Designing a minibinder against a cytochrome c domain-containing protein

The target was a cytochrome c domain-containing protein: MQLPAEAVAATVLIEVVRISALPTRRGVPYPGPVVAHWAGSEADAALVLIESLPGSEQHRCGFSPGWSIRAYGDSLDLALFEAAFCFTCHEVRMQGPAVPPALATQFFDPGALSAQTLLSLFRKAAP

The starting binder was: MSIEELLEELLRRLELFLAAGAATKEEVRQILLEFLRSLNGRRVSPEDPEAQEFRSAVIAIYSRFQRKAERSQ

Backbone model:
Amino acid sequence: MQLPAEAVAATVLIEVVRISALPTRRGVPYPGPVVAHWAGSEADAALVLIESLPGSEQHRCGFSPGWSIRAYGDSLDLALFEAAFCFTCHEVRMQGPAVPPALATQFFDPGALSAQTLLSLFRKAAP
Amino acid sequence: MSIEELLEELLRRLELFLAAGAATKEEVRQILLEFLRSLNGRRVSPEDPEAQEFRSAVIAIYSRFQRKAERSQ
Repeated sequence: MQLPAEAVAATVLIEVVRISALPTRRGVPYPGPVVAHWAGSEADAALVLIESLPGSEQHRCGFSPGWSIRAYGDSLDLALFEAAFCFTCHEVRMQGPAVPPALATQFFDPGALSAQTLLSLFRKAAP
Repeated sequence: MSIEELLEELLRRLELFLAAGAATKEEVRQILLEFLRSLNGRRVSPEDPEAQEFRSAVIAIYSRFQRKAERSQ
């Protein structure tokens, strides 16, 4: 999977959101409680893990994301990007000022070790 | 090859890379990314302890890199 490289390099903090609903409009953060914060080596590990996700073919699915990450640089006022993960749809939707349109929707192989590892991270954050 | 054996090999590569010159955060990230991608054929279930072991291993590698970067500051 591809992430916005400059935003990844600038990330110092990740908020993990347990998504409660879809946002009311495009560009609005996914609603839900922040259930974890990843910083330092945890943030770096999470981002490399996400980027390692093997791509898969696009398919039809009702996007129903369970978790998102919000990545922050030096300013906590605005996330560099948010990535919402649907493990049922094997789909990631990204939004934010650092996200080019070509990266906004991507599909991944949910059976891969990296995908199941990421899911275990999310489940640990929100048991 | 076990996850522990793969980690030993990865750590060996990172130590040699760091010894050869100053490693940037981006260079370490690319090495880890290539390693993780080499494991993409490995299939696990969501409850598999292998996924937990793998997560812990990736964090441990980044922690070792972070400590070396702090010493060069």

All structures and binding effects here are computed estimates, which only experiments could confirm.

The first step put lysine in place of Leu36, in the binder's second helix, and was predicted to be strongly deleterious. Leucine had rested against target Val48 and Ser52, whereas the variant could not be placed reliably on the target. Burying a charge probably cost too much. The starting binder remained the template, the best design so far.

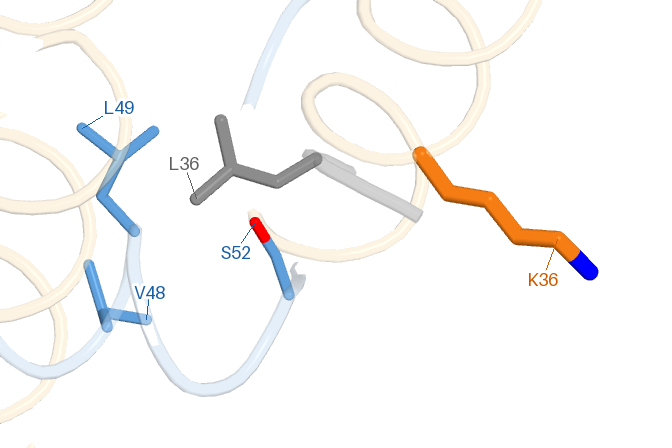
Lysine (orange) in place of Leu36 (gray), overlaid on the template's pose, with target Val48, Leu49 and Ser52 (blue). Only one of the repeated predictions is pictured each time, with dashes for its possible hydrogen bonds; the description keeps to bonds found in a majority of the models.

The second step combined lysine in place of Val44, lysine in place of Arg55 and leucine in place of Ile59. The set was predicted to be strongly deleterious and was dropped. The binder's loop residue Val44 had touched target Leu113 and Gln116, and its Arg55 had met target Thr117 and Leu121. No dependable complex emerged, and no single edit could be blamed.

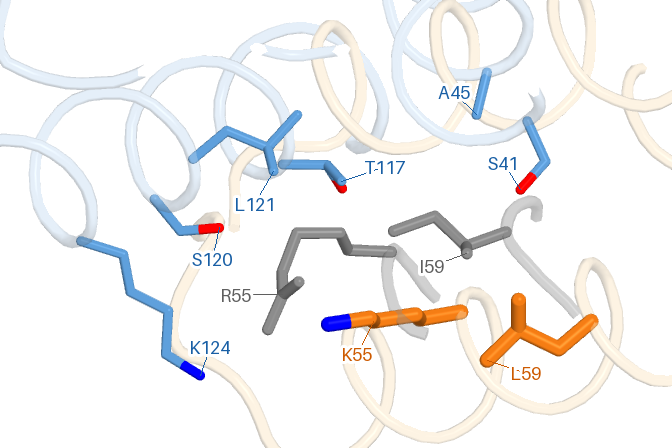
Lysine in place of Arg55 and leucine in place of Ile59, overlaid on the template's pose near target Ala45, Thr117 and Leu121.

Next came threonine in place of Ala20, methionine in place of Arg55 and arginine in place of Gln66. Predicted to be beneficial, this design became the template. In the third helix, methionine kept the contacts with target Thr117 and Leu121, added Ala45 and Leu49, and removed a positive charge near target Lys124. Binder Arg66 reached target Gly40, while position 20 made no lasting contact. This step alone could not apportion the credit.

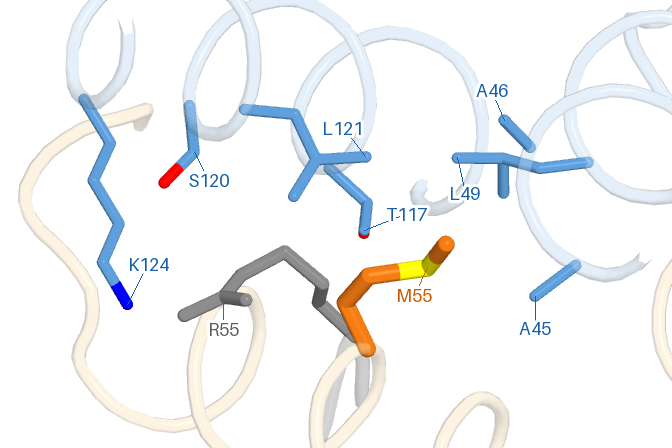
Methionine in place of Arg55, with target Ala45, Leu49, Thr117, Leu121 and Lys124.

Methionine in place of Ser63, in the third helix, was predicted to be neutral. The longer side chain lay against target Ser41, which serine had only grazed, but the fuller contact brought no evident gain. The template kept serine.

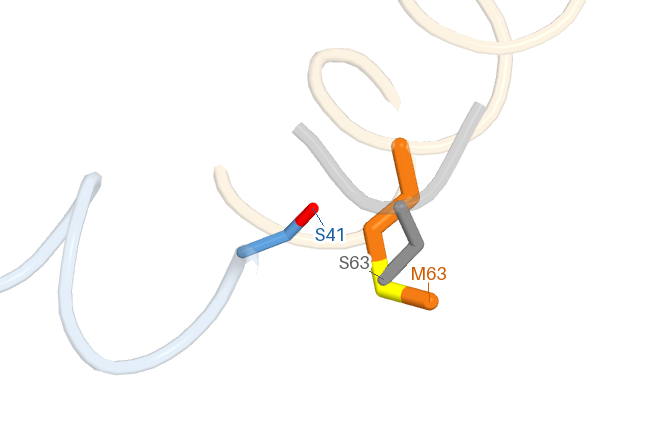
Methionine in place of Ser63, with target Ser41.

The fifth step put lysine in place of Arg29, histidine in place of Arg37 and threonine in place of Ile59, with a deleterious predicted effect. Lysine preserved the salt bridge to target Glu51, histidine still touched target Ser52, and threonine settled against target Ser41 and Glu42. These contacts did not explain the decline, and the template stood.

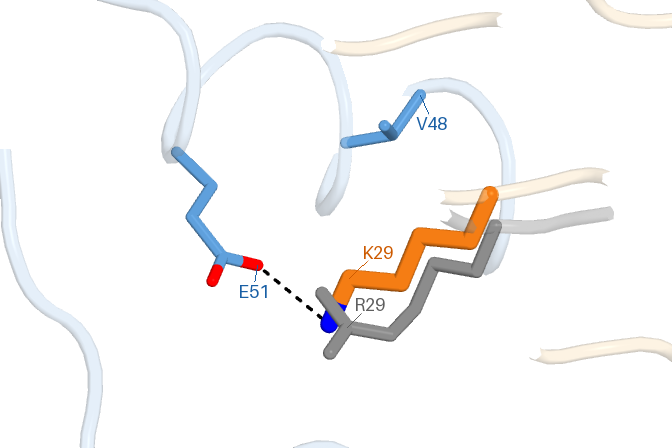
Lysine in place of Arg29, with target Val48 and Glu51.

Arginine in place of Met55 was predicted to be deleterious. This reversal gave up target Ala45 and Leu49 and returned a positive charge to the vicinity of target Lys124. It isolated one edit from the third step, suggesting that an uncharged, flexible side chain suited this largely hydrophobic patch better. Methionine stayed.

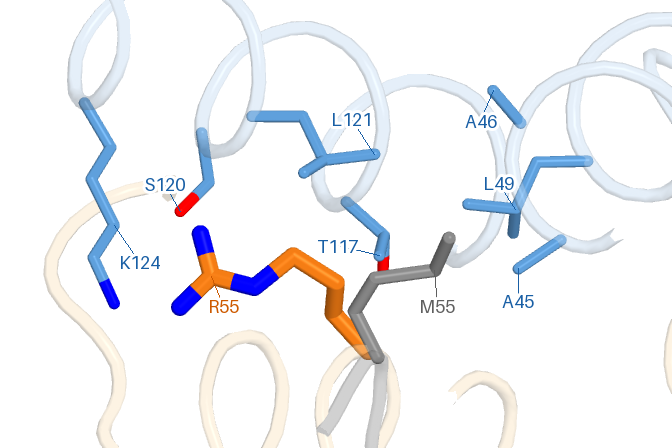
Arginine in place of Met55, with target Ala45, Leu49, Leu121 and Lys124.

The seventh step brought glutamine in place of Leu36, methionine in place of Ile59 and threonine in place of Arg66. Together they were predicted to be deleterious, and none was kept. Glutamine lost target Val48, touching Leu49, Ser52 and Ser114; methionine met target Ala45, Thr117 and Leu121; and threonine traded target Gly40 for Ser41. A polar amide in leucine's site may have outweighed the added packing, although it was not tested alone.

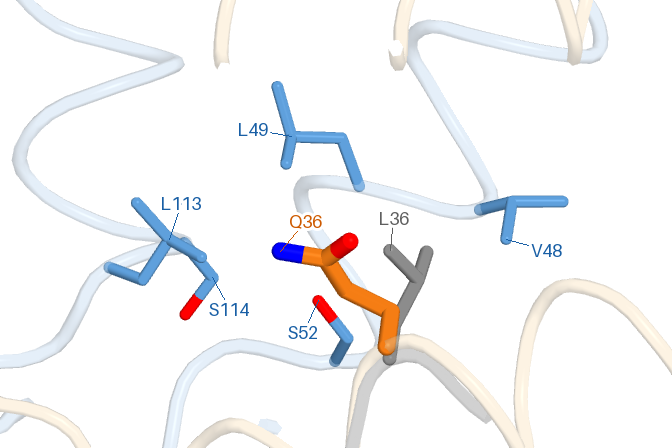
Glutamine in place of Leu36, with target Val48, Leu49, Ser52 and Ser114.

For phenylalanine in place of Leu32, lysine in place of Leu36 and methionine in place of Asn40, the predicted effect was strongly deleterious. The original second-helix residues had covered target Val48, Ser52 and Pro54, but the variant had no trustworthy bound arrangement and was discarded. Given the first step, the lysine alone might have accounted for this.

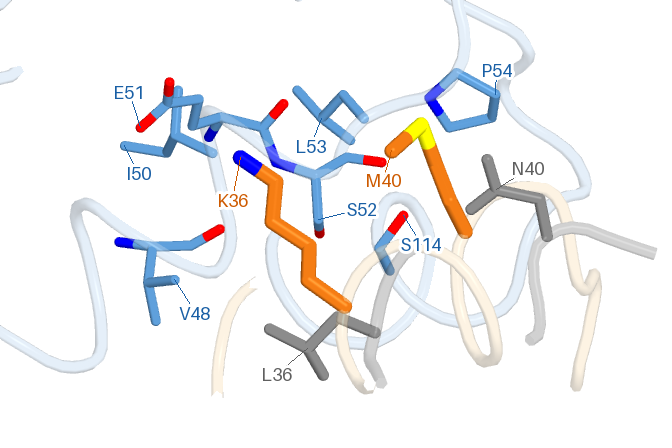
Lysine in place of Leu36 and methionine in place of Asn40, overlaid on the template's pose near target Val48, Ser52 and Pro54.

The ninth step tried lysine in place of Leu36 by itself on the current template. It was again predicted to be strongly deleterious. With leucine's packing against target Val48 and Ser52 gone, the binder's placement was uncertain. The edits adopted since the first step evidently could not compensate, and leucine remained.

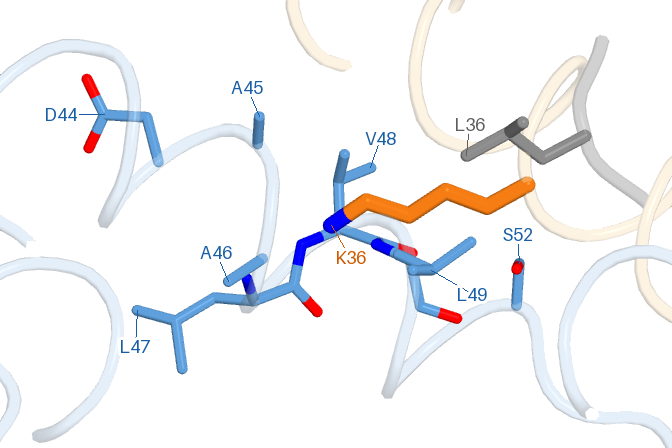
Lysine in place of Leu36, overlaid on the template's pose near target Ala45, Val48, Leu49 and Ser52.

Asparagine in place of Leu33, one helical turn away, was predicted to be deleterious and was not retained. Leucine had lain across target Val48, Glu51 and Ser52, which the polar asparagine merely brushed. Contacts shifted elsewhere, including a new salt bridge from binder Glu47 to target Arg123, but apparently did not make up for the lost packing.

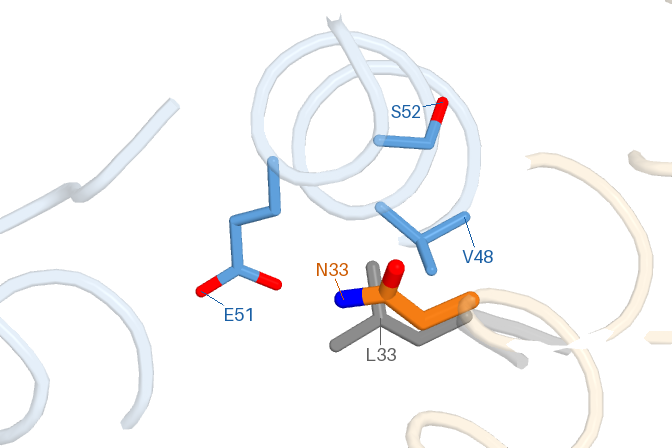
Asparagine in place of Leu33, with target Val48, Glu51 and Ser52.

The eleventh step joined phenylalanine in place of Leu32, valine in place of Leu33 and arginine in place of Tyr62. The combination was predicted to be deleterious, leaving the template unchanged. Phenylalanine still met target Val48, but the shorter valine missed target Ser52. Arginine gave up tyrosine's contacts with target Ser41 and Ala45 and paired with target Asp44, which lost its bridge to binder Lys25. One ion pair thus seemed to replace another while packing shrank.

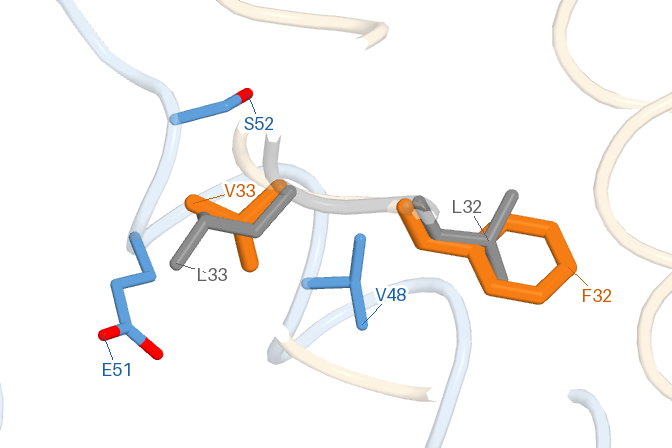
Valine in place of Leu33 and phenylalanine in place of Leu32, with target Val48, Glu51 and Ser52.

Arginine in place of Ser38, in the second helix, was predicted to be beneficial and entered the template. Neither side chain made a sustained target contact, so the effect was probably indirect. Binder Asn40 gained hydrogen bonds to the backbone of target Leu113 and Ser114, and binder Ala51 met target Leu113. Meanwhile binder Arg37, Arg42 and Val44 each lost a contact.

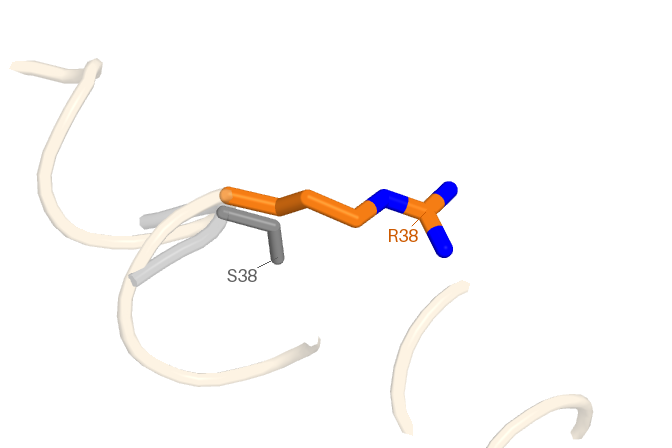
Arginine in place of Ser38, with no target residue near enough to draw.

The thirteenth step put lysine in place of Arg29, valine in place of Leu36 and alanine in place of Val44. These edits were predicted to be strongly deleterious and were set aside. Lysine kept the bridge to target Glu51, and alanine, like its predecessor, hardly reached target Leu113. The new valine touched target Ser52 but missed Val48, a plausible though unisolated cause.

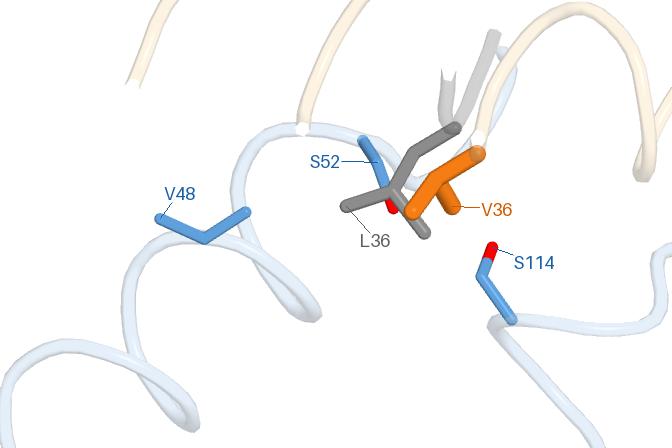
Valine in place of Leu36, with target Val48, Ser52 and Ser114.

On its own, lysine in place of Arg29 was predicted to be deleterious. It retained the bridge to target Glu51 and added packing against target Val48, while binder Met55 regained target Leu49. The contacts offered no explanation, and the edit was dropped.

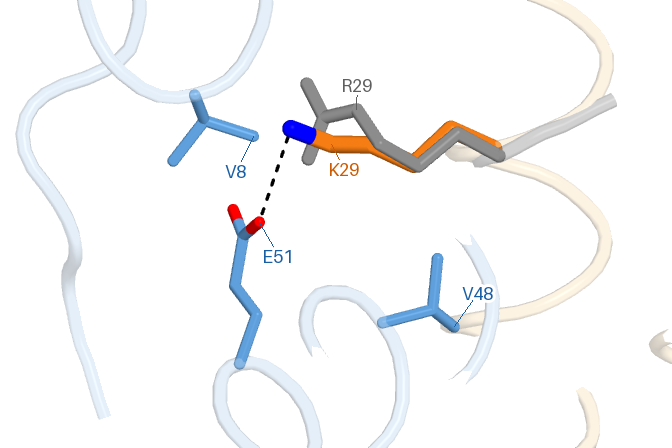
Lysine in place of Arg29, with target Val8, Val48 and Glu51.

With asparagine in place of Arg29, the predicted effect was beneficial, and the template was updated. Asparagine abandoned the bridge to target Glu51 and only skimmed target Val48, while binder Met55 gained contacts with target Leu49 and Leu113. The bridge was evidently dispensable. A shorter side chain may have let the binder settle differently, although the Leu49 contact had also appeared with lysine.

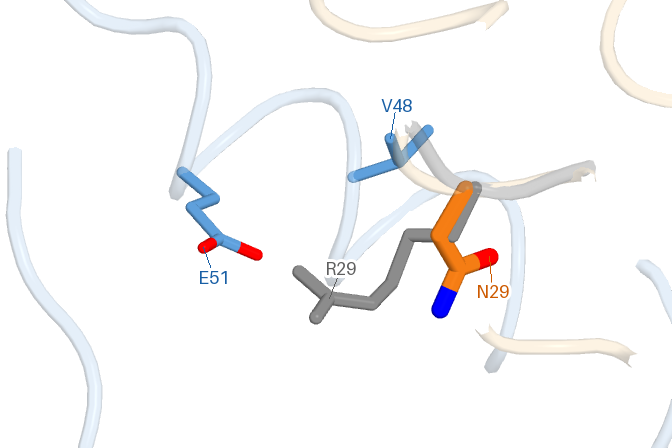
Asparagine in place of Arg29, with target Val48 and Glu51.

Methionine in place of Asn40 was predicted to be strongly deleterious and was rejected. Asparagine had hydrogen-bonded to the backbone of target Ser52, Leu113 and Ser114 and to both serine side chains. Methionine has no amide to sustain that network, which probably explained why no reliable complex was obtained.

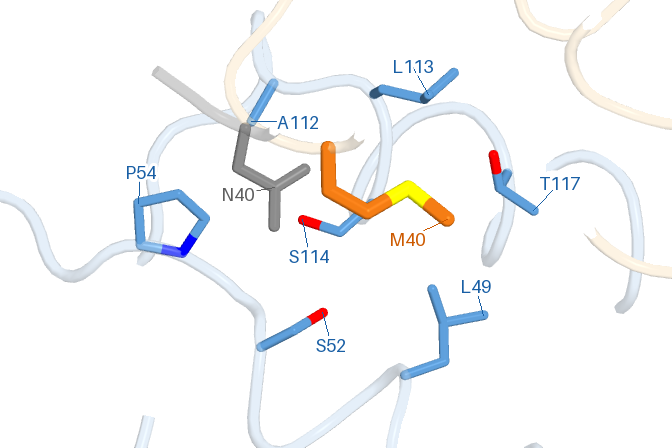
Methionine in place of Asn40, overlaid on the template's pose near target Ser52, Pro54, Leu113 and Ser114.

The best design came from the fifteenth step and carried Thr20, Asn29, Arg38, Met55 and Arg66. Together these edits were predicted to be strongly beneficial relative to the start, and the interface was modelled with confidence.

Its sequence was: MSIEELLEELLRRLELFLATGAATKEEVNQILLEFLRRLNGRRVSPEDPEAQEFMSAVIAIYSRFRRKAERSQ

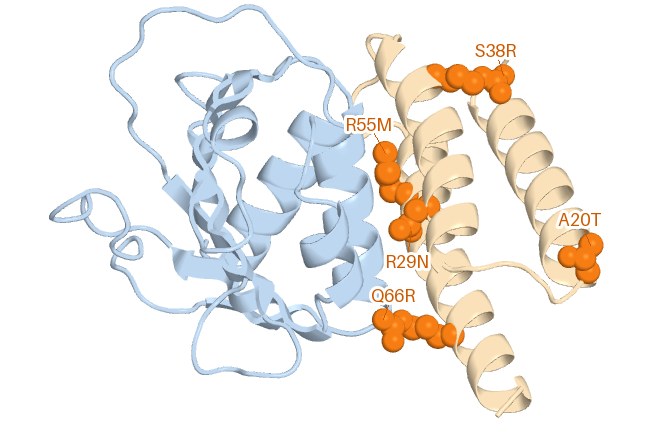
The whole final complex, with the target pale blue, the binder pale orange and side chains that differ from the start as orange spheres.

Overall, the predictions favored leucines at binder positions 33 and 36 against target Val48 and Ser52, a hydrogen-bonding asparagine at 40, and methionine over arginine at 55, beside target Leu49 and Leu113. They also preferred asparagine at 29 and arginine at 38, for less clear reasons. In the final model, binder Tyr62 covered target Ser41, Asp44, Ala45 and Val48, binder Lys25 and Arg66 paired with target Asp44, and binder Arg43 paired with target Asp109, though none of these was tested singly. The predictions argued against lysine at binder position 29 or 36, against shrinking either leucine or making it polar, and against losing the amide at 40, even for a side chain with more hydrophobic surface.